User: Which surface of the target does this 66-residue minibinder cover? The target is a gamma-glutamylcyclotransferase AIG2-like domain-containing protein from Verrucomicrobiota, possibly just one domain of it.

Target sequence: MSSQFLFAYGTLKSDQPEHAQHCTPPISVTPAQAPGTLWRLREGYPILEIDPAATVLDASKDLAADWQNALELEQAGDAPNQAGKWIEGELFEYPLDNRVLHKMDTWENFIPGVKSPYQRRVIWVKDHTGADRIAWAYVCYSPPNWATMLQETSWKG

Starting binder: SKNLNPEEKKAKYKEILEQSLAYVRAEKAILSLKGFLHMLMEPLDEDGADEFFDEGKAKIEAVYNQ

Expert: It covers several loops, a helical stretch around Trp107 and Glu108, and Tyr45 on a strand. The structures and binding effects described here are all computed, not measured.

The binder's second helix supplies much of the interface. Its Lys34 lies against target Tyr45, Trp107, Glu108 and Tyr118, and its Leu37 against target Glu43 and Tyr45. Further along, binder His38, Met41, Glu42 and Asp45 gather around target Trp146. Binder Ser32, in the preceding loop, meets target Trp107, while the third helix faces target Arg42 and Glu43.

User: Each step is compared with the incumbent, the best design so far. What does L37S+H38R do to the starting binder?

Expert: Predicted affinity falls sharply. In the incumbent, Leu37 rests against target Glu43 and Tyr45, and His38 against target Pro117 and Trp146. The variant cannot be placed reliably, so its contacts are unknown. Serine offers less nonpolar surface and arginine lacks histidine's compact ring, but the effects of the two replacements cannot be separated.

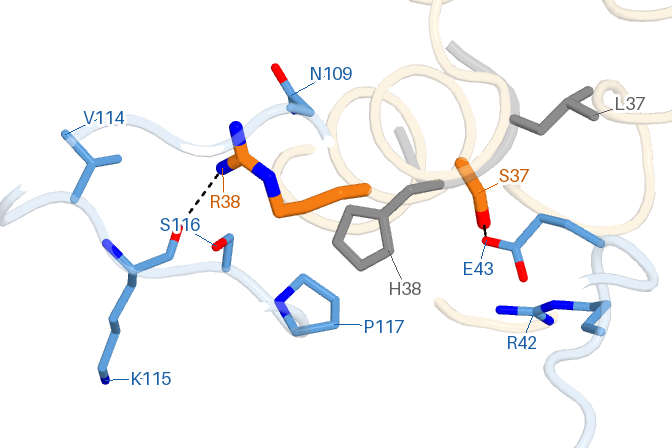
L37S+H38R near target Arg42, Glu43 and Pro117, with old side chains in gray, new ones in orange and target residues in blue. Each close-up shows one of several predicted models, with close polar atoms joined by dashes; the description keeps to bonds found in a majority of the models.

User: What about Y23K?

Expert: It comes out ahead in the prediction and becomes the incumbent. Position 23 is on the binder's first helix, where neither tyrosine nor lysine keeps a steady contact with the target, so the contacts do not explain the gain.

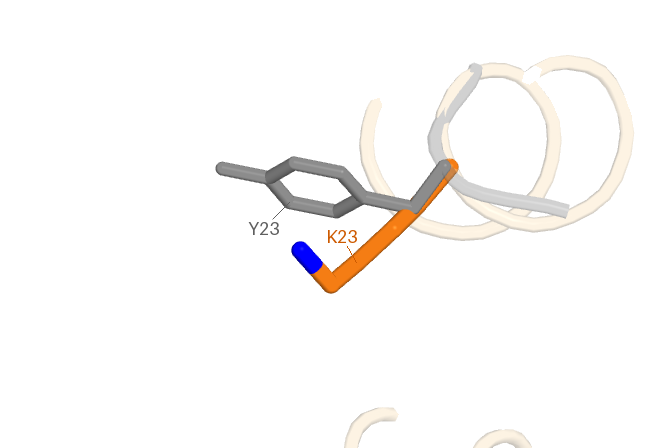
Y23K, with no target residue near enough to be drawn.

User: How does K34A+G35T fare?

Expert: It ranks far lower. Binder Lys34 normally lies among aromatic rings, forming a salt bridge with target Glu108 and a hydrogen bond with target Tyr118, while its neighbor Gly35 only grazes target Asn109. No dependable bound arrangement emerges for the variant. Alanine has neither lysine's reach nor its charge, though the added bulk of threonine may also contribute.

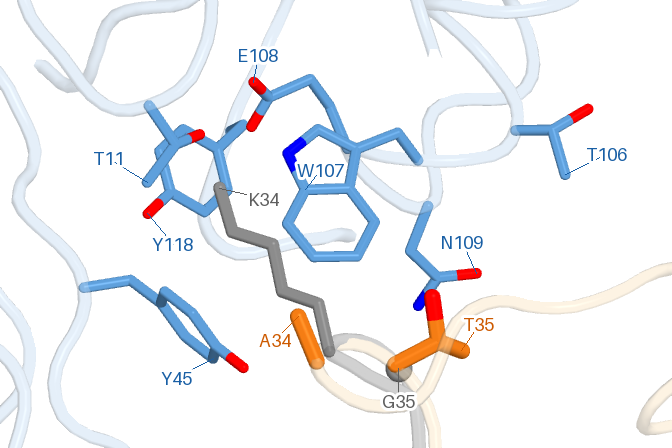
K34A+G35T beside target Tyr45, Trp107, Glu108, Asn109 and Tyr118.

User: And K34R?

Expert: Predicted binding is greatly reduced. Arginine keeps the salt bridge to target Glu108, the hydrogen bond to target Tyr118 and the aromatic contacts. However, it no longer packs against Glu108, and binder Ser32 loses a hydrogen bond that the incumbent makes to the backbone of target Thr106. Positive charge alone seems insufficient: the broader guanidinium group may fit less well and disturb the neighboring loop.

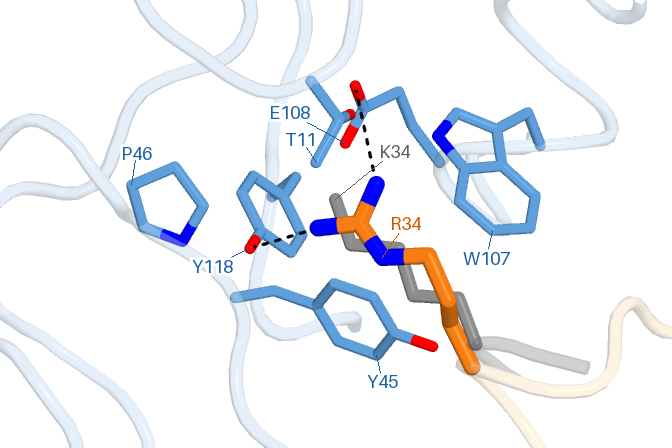
K34R among target Tyr45, Trp107, Glu108 and Tyr118.

User: What happens with L37K?

Expert: Predicted affinity is much lower. Leucine sits against target Glu43 and Tyr45, whereas the lysine variant has no trustworthy position on the target. A nearby glutamate does not guarantee a useful salt bridge, and lysine may give up leucine's branched packing without finding a partner for its charge.

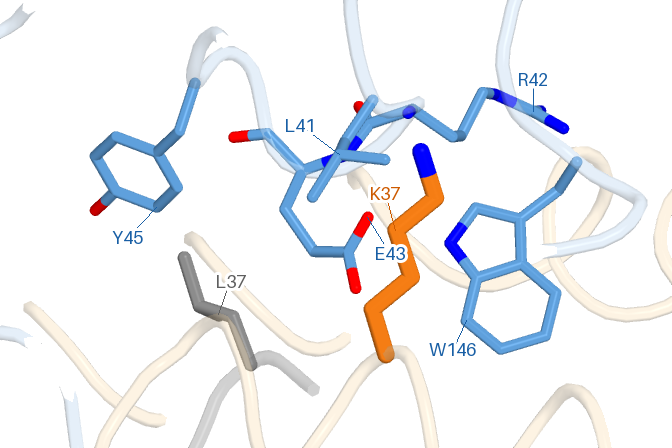
L37K overlaid on the earlier design's pose, near target Arg42, Glu43 and Tyr45.

User: What does K34H+L37K give?

Expert: This pair comes out far behind in the prediction. How it would sit is uncertain, so neither Lys34's link to target Glu108 nor Leu37's packing against target Tyr45 has a known substitute. Histidine is shorter than lysine and mostly neutral, but L37K is already very costly alone, so this step says little about histidine itself.

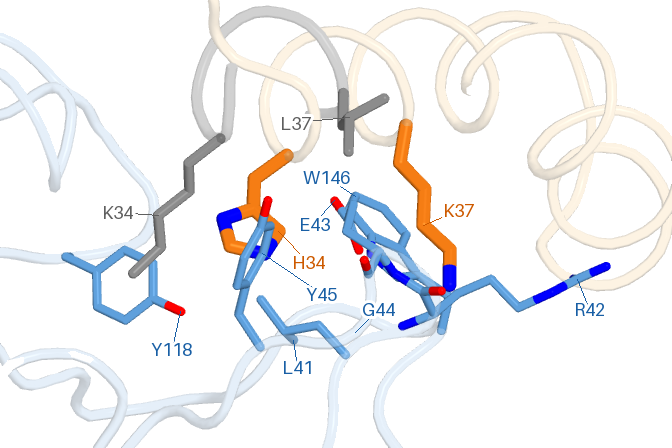
K34H+L37K superimposed on the earlier design's pose, with target Glu43, Tyr45 and Tyr118.

User: How about F53Y, on the third helix?

Expert: Predicted binding is essentially unchanged, and the incumbent keeps Phe53. Either ring lies against target Arg42 and Glu43, whose side chains offer nonpolar stems below their charged tips. The added hydroxyl gains no hydrogen bond to the target.

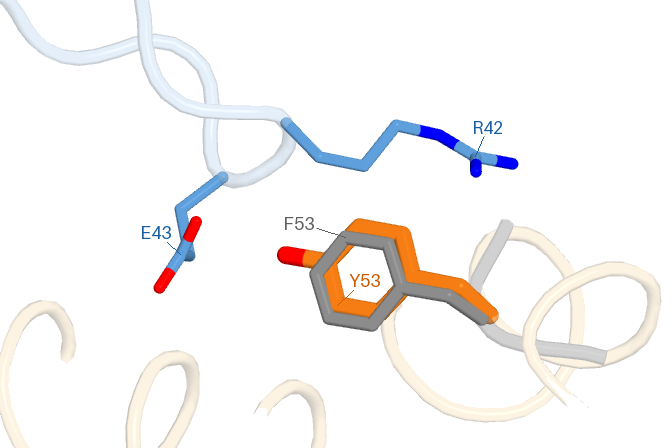
F53Y next to target Arg42 and Glu43.

User: What is the effect of E42L?

Expert: Predicted affinity falls steeply. Binder Glu42, on the second helix, touches target Trp146, and with leucine there the complex is no longer modelled with confidence. Leucine might seem a natural partner for tryptophan, so that contact does not explain the loss. Glutamate's reach or polarity may matter.

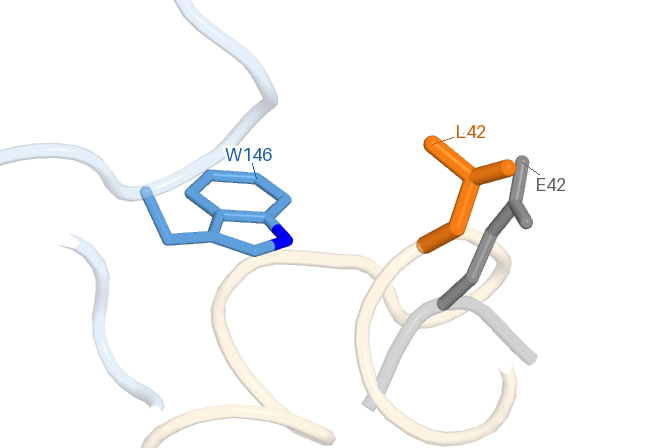
E42L beside target Trp146.

User: And L37F+D45L?

Expert: It ranks lower. Phenylalanine still meets target Glu43 and Tyr45, and the new leucine meets target Trp146 as aspartate does. Elsewhere, though, binder Asp54 loses its salt bridge to target Arg42. The changes on the second helix may shift how the third sits, but neither replacement can be blamed individually.

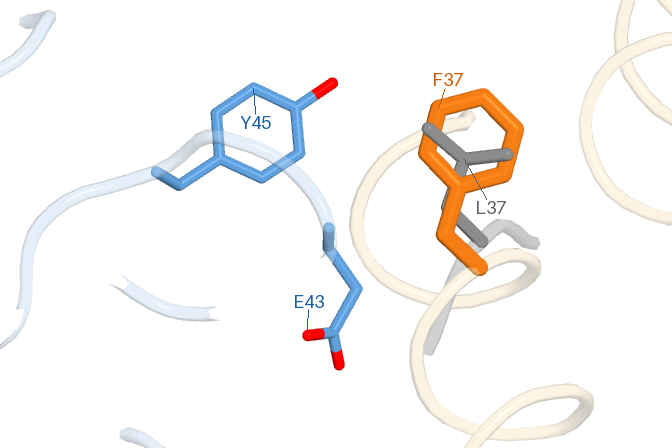
L37F with target Glu43 and Tyr45.

User: What does S32L do in the binder's loop?

Expert: Predicted binding is strongly reduced. Ser32 nestles against target Trp107 and hydrogen-bonds to the backbone of target Thr106 and Trp107, while the leucine variant finds no convincing placement. Leucine is larger and has no hydroxyl, which probably suits such a close approach to the backbone poorly.

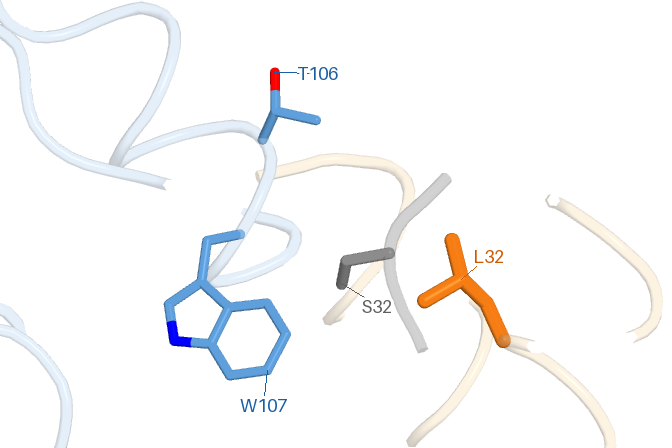
S32L laid over the earlier design's pose, beside target Thr106 and Trp107.

User: How does D45N+D50N compare?

Expert: Its predicted affinity is far lower. In the incumbent, Asp45 touches target Trp146, and Asp50 on the third helix holds target Arg42 through a salt bridge and a backbone hydrogen bond. The variant's binding geometry is unresolved. Asparagine keeps roughly the same size but removes the charge, so losing that salt bridge is a plausible cause, although this step does not isolate it.

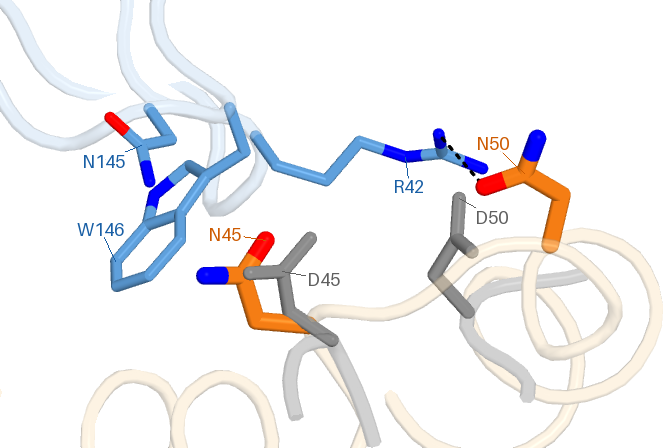
D45N+D50N near target Arg42, Asn145 and Trp146.

User: What about D45Y?

Expert: Predicted affinity rises, and the incumbent now carries Y23K+D45Y. Where aspartate touches only target Trp146, the binder's new tyrosine reaches target Asn145 as well. A broad aromatic ring probably covers this loop better than a short carboxylate does.

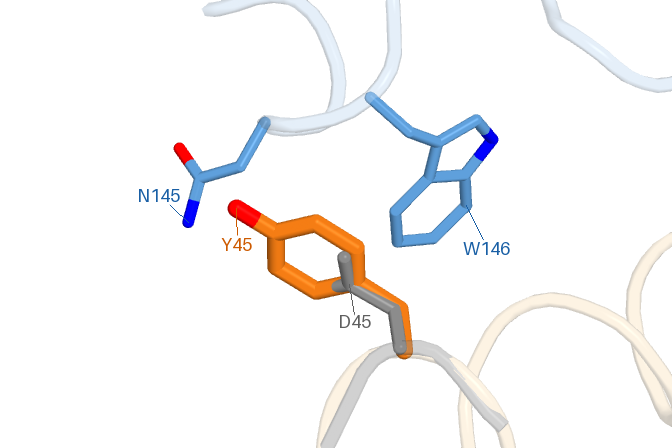
D45Y alongside target Asn145 and Trp146.

User: What comes of K34F?

Expert: It lands well behind in the prediction, a large loss. Lysine's contacts with target Tyr45, Trp107, Glu108 and Tyr118 give way to a complex too uncertain to interpret. Despite the aromatic surroundings, phenylalanine cannot supply the salt bridge or the hydrogen bond. Together with K34R, this suggests that the site needs both a slender chain and a charged tip.

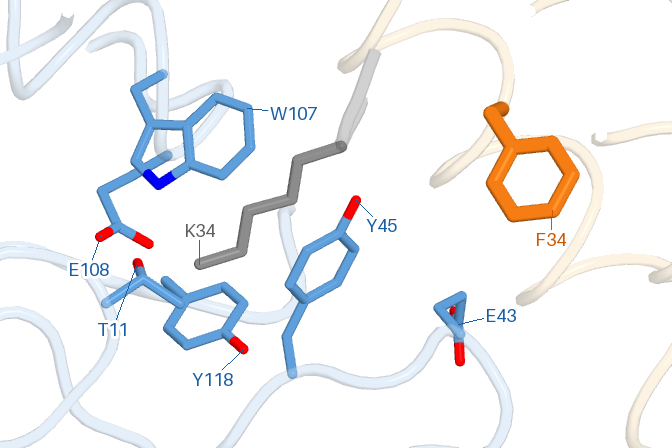
K34F placed on the earlier design's pose, among target Tyr45, Trp107, Glu108 and Tyr118.

User: And F53L?

Expert: Predicted binding is reduced. Binder Phe53 spans target Arg42 and Glu43, but leucine reaches only Arg42. Since tyrosine does about as well as phenylalanine, the breadth of a ring seems to be what counts.

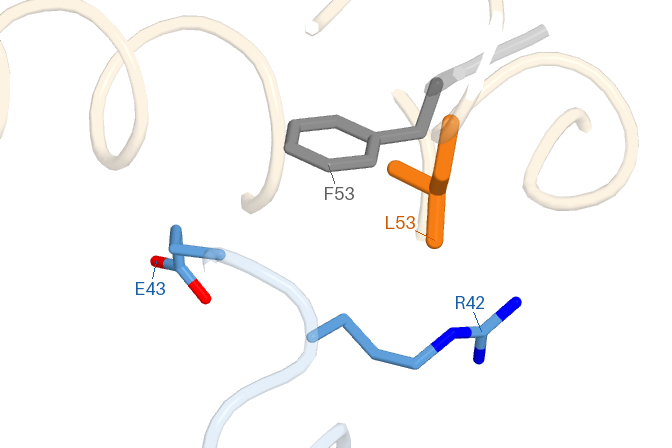
F53L facing target Arg42 and Glu43.

User: How does L31I+I60V turn out?

Expert: It ranks higher, and both replacements join the incumbent. In the binder's loop, Leu31 brushes target Thr106 and Asn109, and isoleucine brushes only Asn109. Position 60, on the third helix, has no lasting target contact either way. Binder Lys34 also stops packing against target Glu108, though their salt bridge stays. These contacts do not account for the gain, and neither replacement can be credited alone.

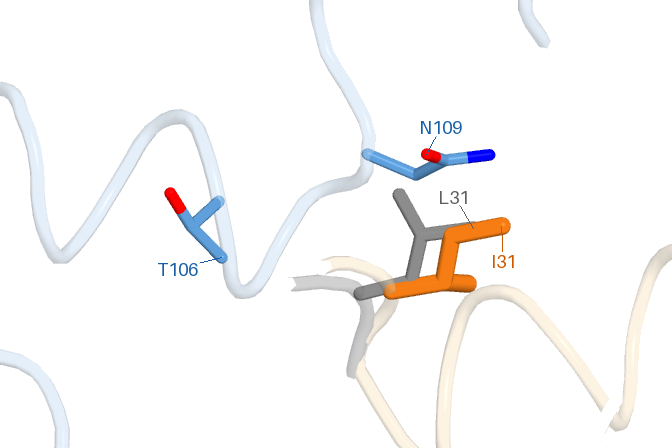
L31I near target Thr106 and Asn109.

User: What does L37R do?

Expert: Predicted affinity stays about level, so Leu37 remains. Arginine preserves the packing against target Glu43 and Tyr45 and adds hydrogen bonds to that tyrosine and the Glu43 backbone. Meanwhile, binder Lys57 loses its own hydrogen bond to that backbone, so the changes may cancel. Arginine's flat, multiply hydrogen-bonding tip could explain why it is tolerated where lysine is not.

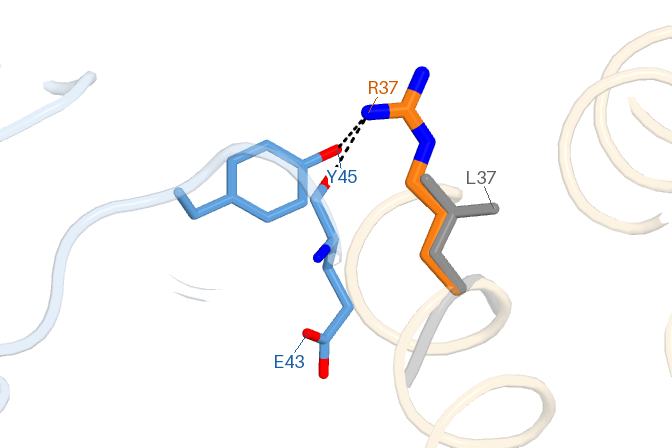
L37R against target Glu43 and Tyr45.

User: Which design is best overall?

Expert: The one carrying Y23K+L31I+D45Y+I60V. Its predicted affinity is far higher than the starting binder's, and its interface is modelled with confidence.

Final binder: SKNLNPEEKKAKYKEILEQSLAKVRAEKAIISLKGFLHMLMEPLYEDGADEFFDEGKAKVEAVYNQ

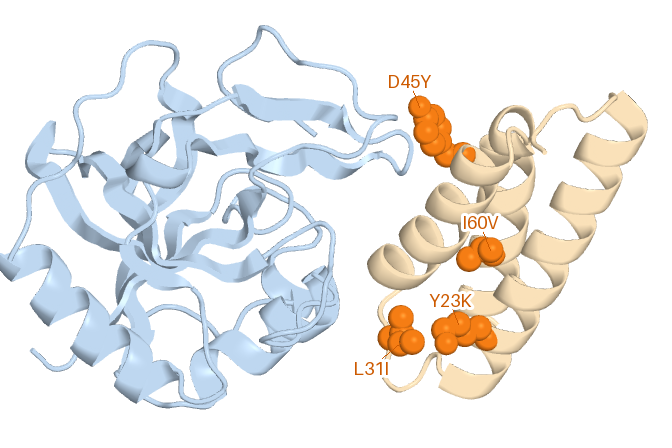
The whole final complex, with the target in pale blue, the binder in pale orange and side chains that differ from the start as orange spheres.

User: So what does this target want from a binder?

Expert: The predictions favor lysine at binder position 34, reaching among aromatic rings to target Glu108, and a small hydrogen-bonding serine at 32 against the target backbone. Binder position 37 takes leucine or arginine. Around target Trp146, they favor tyrosine at binder position 45 and glutamate at 42, alongside the retained His38 and Met41, whose individual contributions are untested. At target Arg42 and Glu43, they favor an aromatic ring at binder position 53, and the best design keeps Asp50 and Asp54 as salt-bridge partners for that arginine. Binder Lys23 and the Ile31 and Val60 pair are also favored, for reasons the contacts do not reveal.

The single replacements to avoid, by these predictions, are arginine or phenylalanine at 34, lysine at 37, and leucine at 32, 42 or 53. Neutralizing binder Asp45 and Asp50 together is also disfavored. On this surface, matching charge or adding nonpolar bulk appears insufficient unless the side chain's shape fits too.